A nanobody against a phage gp36-like protein

A phenylalanine on a loop near the N-terminus is the landmark of this site on the phage gp36-like protein from Sporomusaceae. Around its ring lie isoleucines and charged side chains. All structures and outcomes described here come from computation, and none has been measured.

Target sequence: MIYCFIDDIRDELLKKLVTEDDLQEAGNEIDDLARSLNVNPAKIPNPAPNTVKKLAAALTLTITARNSSLMNASGDGEDAYEKKRQVWAKEVDRLSRMITPELLLGGNPPEKRRFPMTVEMKRA

Starting nanobody: QVQLVESGGGLVQAGGSLRLSCAASGSIISTSLTGWYRQAPGKQRELVAAILSNGNIQYADSVKGRFTLSRDNAKNTVYLQMNSLKPEDTAVYYCNVQRRSSYWGQGTQVTVSS

Predicted starting complex, target first:
Amino acid sequence: MIYCFIDDIRDELLKKLVTEDDLQEAGNEIDDLARSLNVNPAKIPNPAPNTVKKLAAALTLTITARNSSLMNASGDGEDAYEKKRQVWAKEVDRLSRMITPELLLGGNPPEKRRFPMTVEMKRA
Amino acid sequence: QVQLVESGGGLVQAGGSLRLSCAASGSIISTSLTGWYRQAPGKQRELVAAILSNGNIQYADSVKGRFTLSRDNAKNTVYLQMNSLKPEDTAVYYCNVQRRSSYWGQGTQVTVSS
């Protein structure tokens, strides 16, 4: 499933390098995250919730930057694509921590939960 | 450079049908992520339907079962068949093609009256 498209992408350098395969790989990562939270990916709304779209965009940009760094580098580690990969990987980590089963299904978690929740929803 | 020309919009009563067409310059439709977006007044542009280069199709939940996306590679054209139209489908519909860059048509107005 593709959860974001080129129009959702905000990094103008990497945007020009994004491929359909990058979008699909990002979508596969989101499907895997959903399964790890016991959510059927087929139940995710289309269009996806905004946080899911942002995560898909950040995943796409991480993948695109990784692929562009590998094509460009002889292992320098400091090229512009590797720096961008690191930036977007941090954003992926931040957004992934926000993902809950409720958010995936188009709902927000309750803002004020009144009782302990015994759900085994740990960060990966 | 890609030019996209939409056609087929217009005024239609609720429950009616329209077929939108998007003709692209060059043979790009079959090898590109292609889709339709719509924008109603005062709202953000939203995806309606997309076809991947491998032929897989994704629909927004709001149109699934009513709209059908198809392509004709020989004519380098993509179509959106819109059935059971509702007033909430009223929008400007844009064709979009993604190949290294995102290309947009100028849009075609669809107005669904009750």

Numbering is sequential along each chain, with no antibody scheme. At the start, the binder's L33, L47, A50 and Q98 surround target F5. Each step modifies the working design, the best sequence up to that point.

The first step is L33W/Y59T. L33 in CDR1 rests on target F5, and Y59 in CDR2 hydrogen-bonds through its backbone to target N46. Predicted binding with this pair worsens sharply, and no reliable pose emerges. Tryptophan may be too large beside the ring, though its effect cannot be separated from that of the threonine.

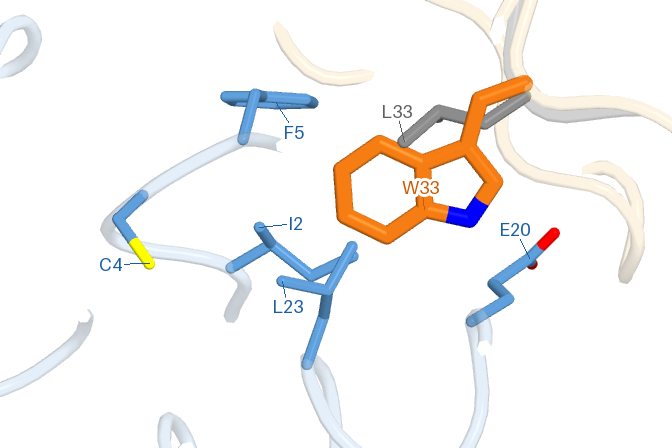
L33W is overlaid on the earlier pose near target F5 and E20, with the old side chain gray, the new one orange and target residues blue. Throughout, dashed lines are the polar contacts of just the one model drawn; some don't hold up in repeat predictions, and the text doesn't count them.

Q58I/Q98W replaces two glutamines. Q58 in CDR2 touches target M1 and I2, Q98 in CDR3 touches target F5 and I6, and each hydrogen-bonds to its isoleucine's backbone. With these swaps introduced, predicted affinity falls steeply and the binder's placement is uncertain. Losing amides that satisfy the target's main chain is a plausible cause.

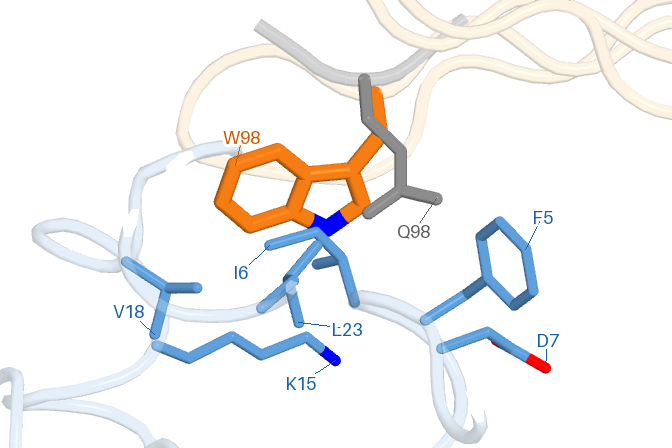
Q98W is laid onto the earlier pose beside target F5, I6 and D7.

In S53R/Y59V/R100L, S53 of CDR2 starts out hydrogen-bonded to target E20, Y59 bonds to target N46, and R100 of CDR3 grazes target K15 and K16. This sequence is predicted to bind far more loosely, without a settled pose. Arginine complements glutamate in charge, but may be too long to stand in for a closely bonded serine.

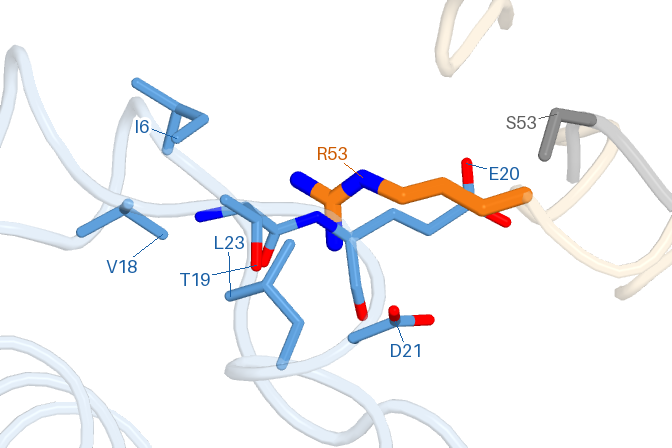
S53R is overlaid on the earlier pose near target T19, E20 and D21.

L33H/A50Y/Q58V changes two contacts with target F5 and the glutamine that holds target I2. Modelled binding worsens greatly, leaving no dependable complex. Two new rings could crowd the phenylalanine, and valine cannot make glutamine's side-chain hydrogen bond.

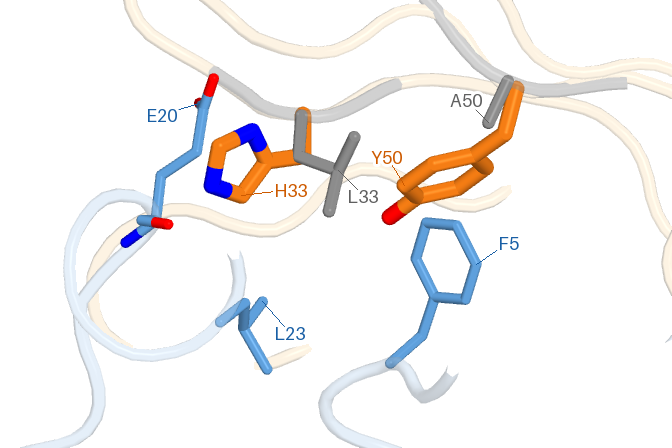
L33H and A50Y are placed on the earlier pose by target F5, E20 and L23.

S53G alone removes the side chain of a serine that bonds to target E20 through both hydroxyl and backbone. With glycine introduced, computed affinity falls heavily and the pose becomes unreliable. This suggests that the hydroxyl anchors the carboxylate, although glycine may also loosen the loop.

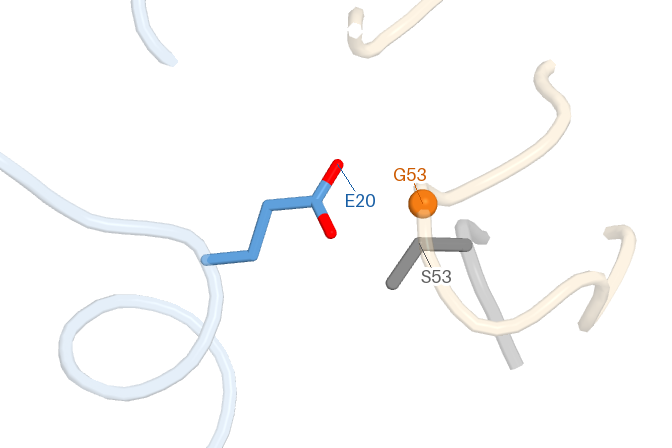
S53G is shown beside target E20.

Next comes A50P/R100H/S102Q. A50 in CDR2 touches target F5, R100 skirts target K15 and K16, and S102 in CDR3 lies against target I6. The sequence is predicted to bind more tightly and becomes the working design. All three positions keep their partners, while Q58 gains a backbone hydrogen bond to target N46 and framework W104 loses contact with target D7. Proline may offer the ring a compact nonpolar surface, but the contacts do not reveal which swap helps.

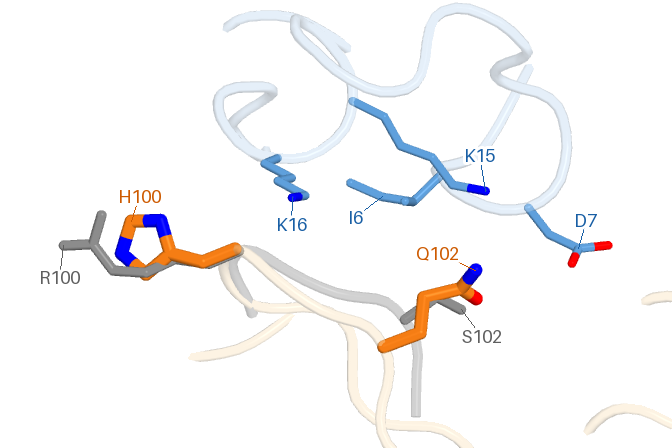
S102Q and R100H are shown with target I6, D7, K15 and K16.

L33I exchanges the leucine on target F5 for its isomer. Predicted binding improves, and the swap is carried forward. I33 keeps the ring contact and also reaches target E20. Branching nearer the backbone seems to fit this space better without adding volume.

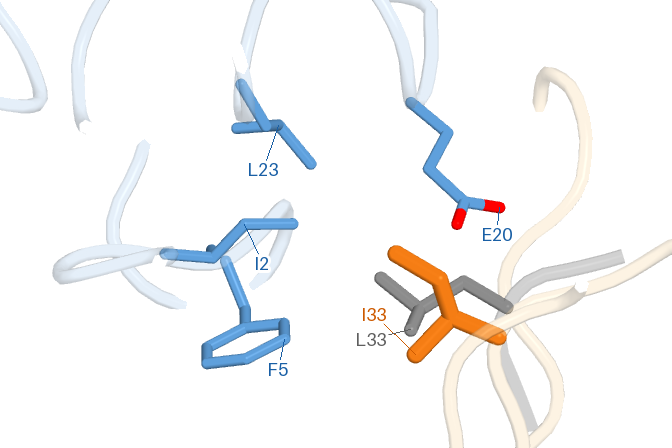
L33I is shown among target I2, F5, E20 and L23.

Q98V replaces the glutamine that lies against target I6 and bonds to its backbone. With valine introduced, expected affinity drops steeply, and no credible pose remains. Valine is shorter and has no amide, so reach and hydrogen bonding probably matter here.

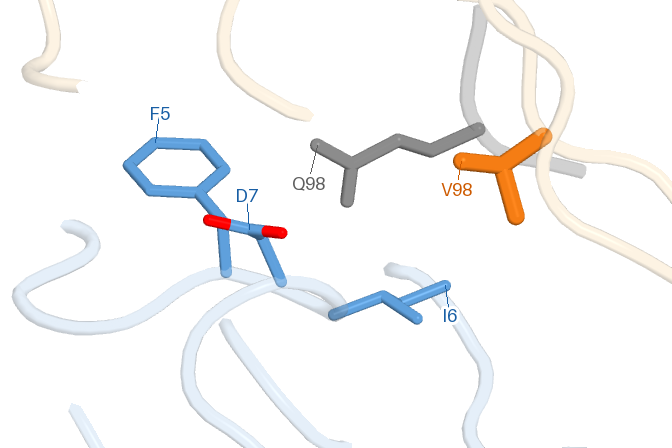
Q98V is overlaid on the earlier pose near target F5, I6 and D7.

L52R/Q58W alters two CDR2 residues touching target I2, with Q58 also bonding to that residue's backbone and to target N46. The variant is predicted to bind much more loosely and cannot be placed with confidence. Charge and bulk may both be unwelcome against this small nonpolar patch.

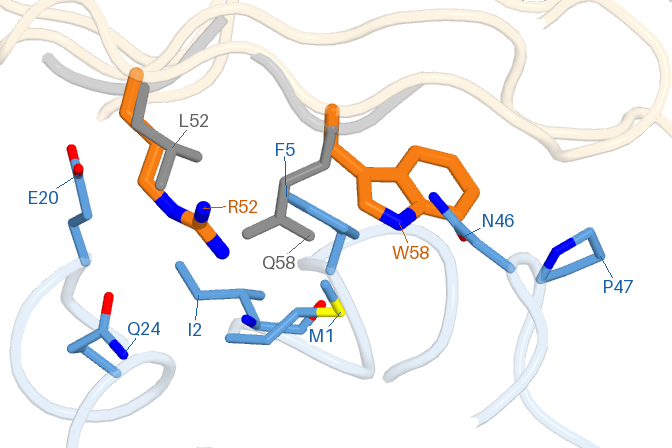
L52R and Q58W are laid onto the earlier pose near target M1, I2, E20 and N46.

S32R lengthens a CDR1 residue that only brushes target E20. Computed binding worsens severely, with no trustworthy pose. So faint an original contact does not explain the loss, and the nearby acid is evidently not enough to favor arginine.

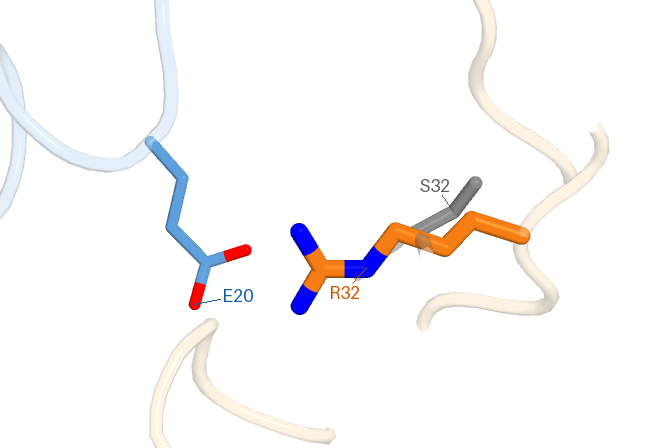
S32R is placed on the earlier pose beside target E20.

L52V/S53F shortens the leucine on target I2 and replaces the serine bonded to target E20. With both introduced, predicted affinity falls a long way and the arrangement is unresolved. As with glycine and arginine at position 53, the missing hydroxyl is a likely contributor.

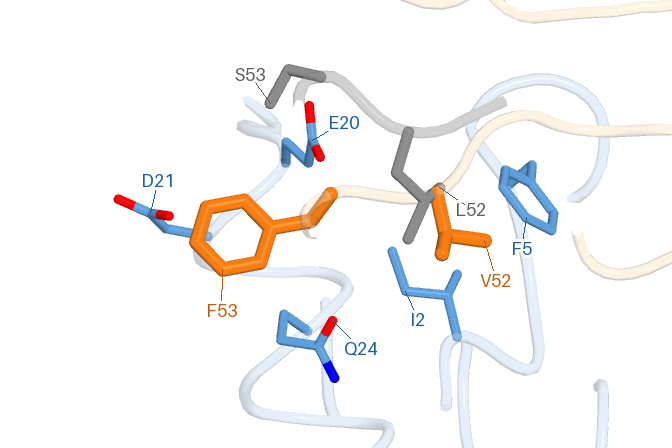
L52V and S53F are overlaid on the earlier pose near target I2, F5 and E20.

P50I/Q102E changes the proline on target F5 and the glutamine against target I6 and D7. This sequence is expected to bind far more weakly, and its pose is doubtful. Glutamate may be repelled by the aspartate, or isoleucine may overfill the space by the ring.

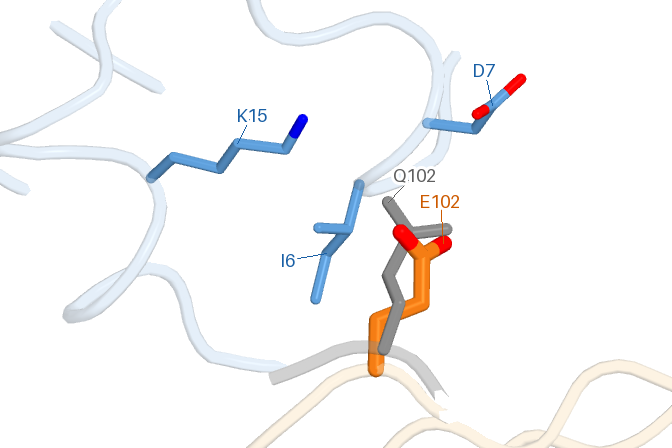
Q102E is laid onto the earlier pose by target I6, D7 and K15.

S32R/I33Y/Y59Q involves the serine near target E20, the isoleucine on target F5 and E20, and the tyrosine whose backbone bonds to target N46. Modelled binding worsens greatly, with no convincing complex. S32R is already damaging alone, so little can be concluded about its companions.

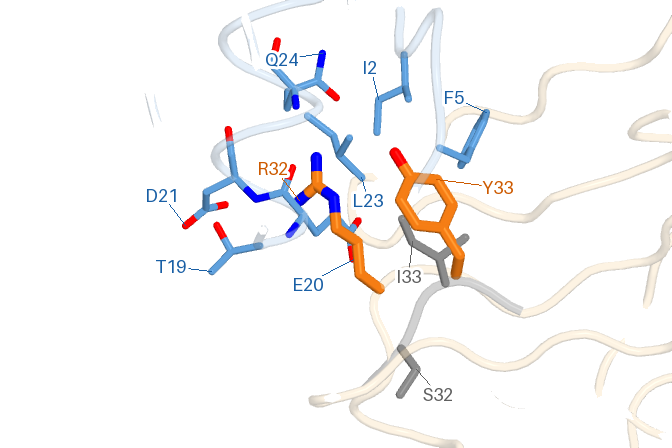
I33Y and S32R are placed on the earlier pose near target F5, E20 and L23.

Q98S/H100Q/Q102N reworks CDR3, where Q98 bonds to the backbone of target I6, H100 grazes target K15 and K16, and Q102 meets target I6 and D7. With these swaps, computed affinity falls sharply and no pose is well supported. Serine, though polar, may share valine's inability to reach the target backbone from position 98.

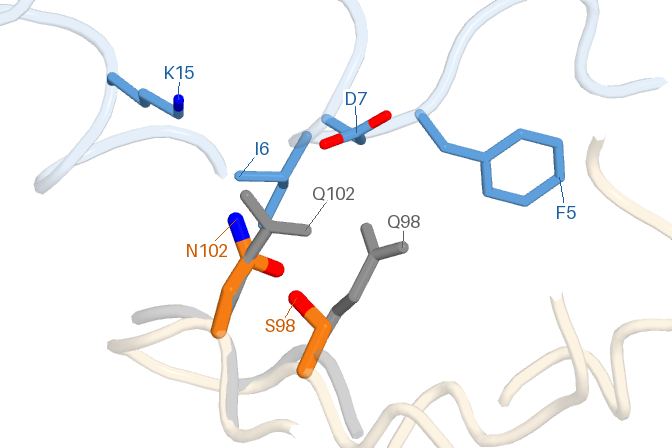
Q98S and Q102N are overlaid on the earlier pose beside target I6, D7 and K15.

Q58Y changes only the glutamine bonded to target I2 and N46. The sequence is predicted to bind more loosely and is set aside. Y58 lies against target I2 and F5 and keeps its backbone bond to target N46, while I33 gains contact with target I6 and L52 with target E20. The hydrogen bond to the backbone of target I2 is gone, however, and the extra packing apparently cannot repay it.

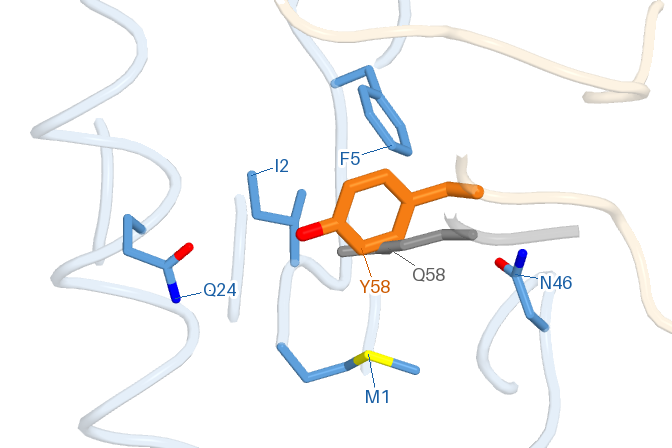
Q58Y is shown with target M1, I2, F5 and N46.

S101D/Q102S puts an acid at a CDR3 position with no steady partner and restores serine where glutamine touches target I6 and D7. Predicted binding improves, and both swaps enter the working design. D101 forms a salt bridge with target K15, and S102 touches and hydrogen-bonds to target D7. Q98 now also contacts target D7 and bonds to its backbone, and H100 bonds to the backbone of target K16, while framework Y37 loses contact with target D7. The charge pair and its smaller neighbor may together seat the loop more closely.

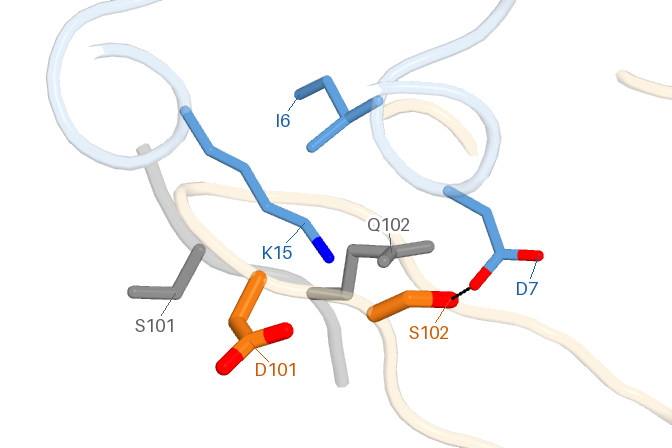
Q102S and S101D are shown with target I6, D7 and K15.

S32Y puts a ring on the residue at the fringe of target E20. With tyrosine introduced, predicted affinity holds about steady, and the working design keeps its serine. Y32 finds no lasting partner. Q98 gains contact with target F5 but loses its hold on target D7, and S102 no longer presses against that aspartate. Unlike arginine, tyrosine seems to be accommodated outside the interface.

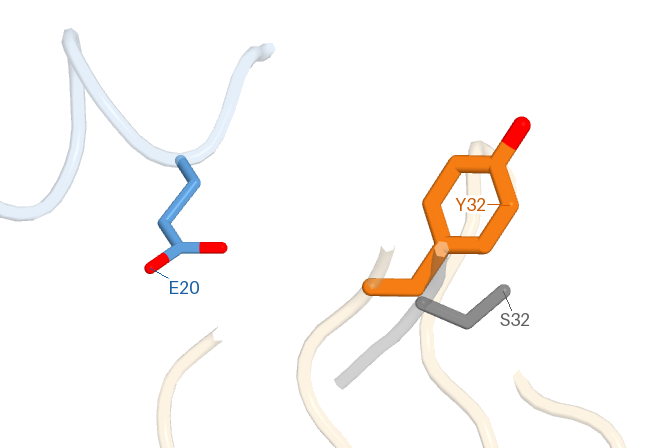
S32Y is shown near target E20.

The best design overall carries L33I/A50P/R100H/S101D, with position 102 back at serine. It has a confidently modelled interface and is predicted to bind far better than the start.

Final sequence: QVQLVESGGGLVQAGGSLRLSCAASGSIISTSITGWYRQAPGKQRELVAPILSNGNIQYADSVKGRFTLSRDNAKNTVYLQMNSLKPEDTAVYYCNVQRHDSYWGQGTQVTVSS

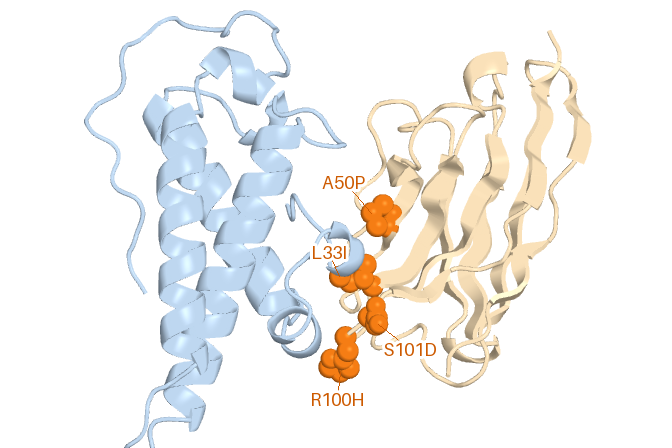
The whole final complex shows the target in pale blue, the binder in pale orange and the side chains that differ from the start as orange spheres.

The predictions favor compact nonpolar side chains around target F5 and I2, with binder I33, L47 and P50 on the ring and L52 on the isoleucine. Around that core they favor polar groups of suitable length: S53 for target E20, Q58 for the backbone of target I2, and Q98 for the backbone of target I6 and D7. Binder residues 58, 59 and 61 hold target N46, largely through main-chain hydrogen bonds. In CDR3, the favored combination is an acid at 101 facing target K15 and a small hydroxyl at 102 facing target D7, with H100 and framework W104 in support. The evidence for positions 50, 100, 101 and 102 comes only from combined swaps.

The predictions argue most directly against removing the hydroxyl at 53, trading the glutamines at 58 or 98 for hydrophobic packing, and placing arginine at 32. More tentatively, they disfavor aromatic rings at 33, bulkier side chains at 50, and an acid at 102 beside target D7.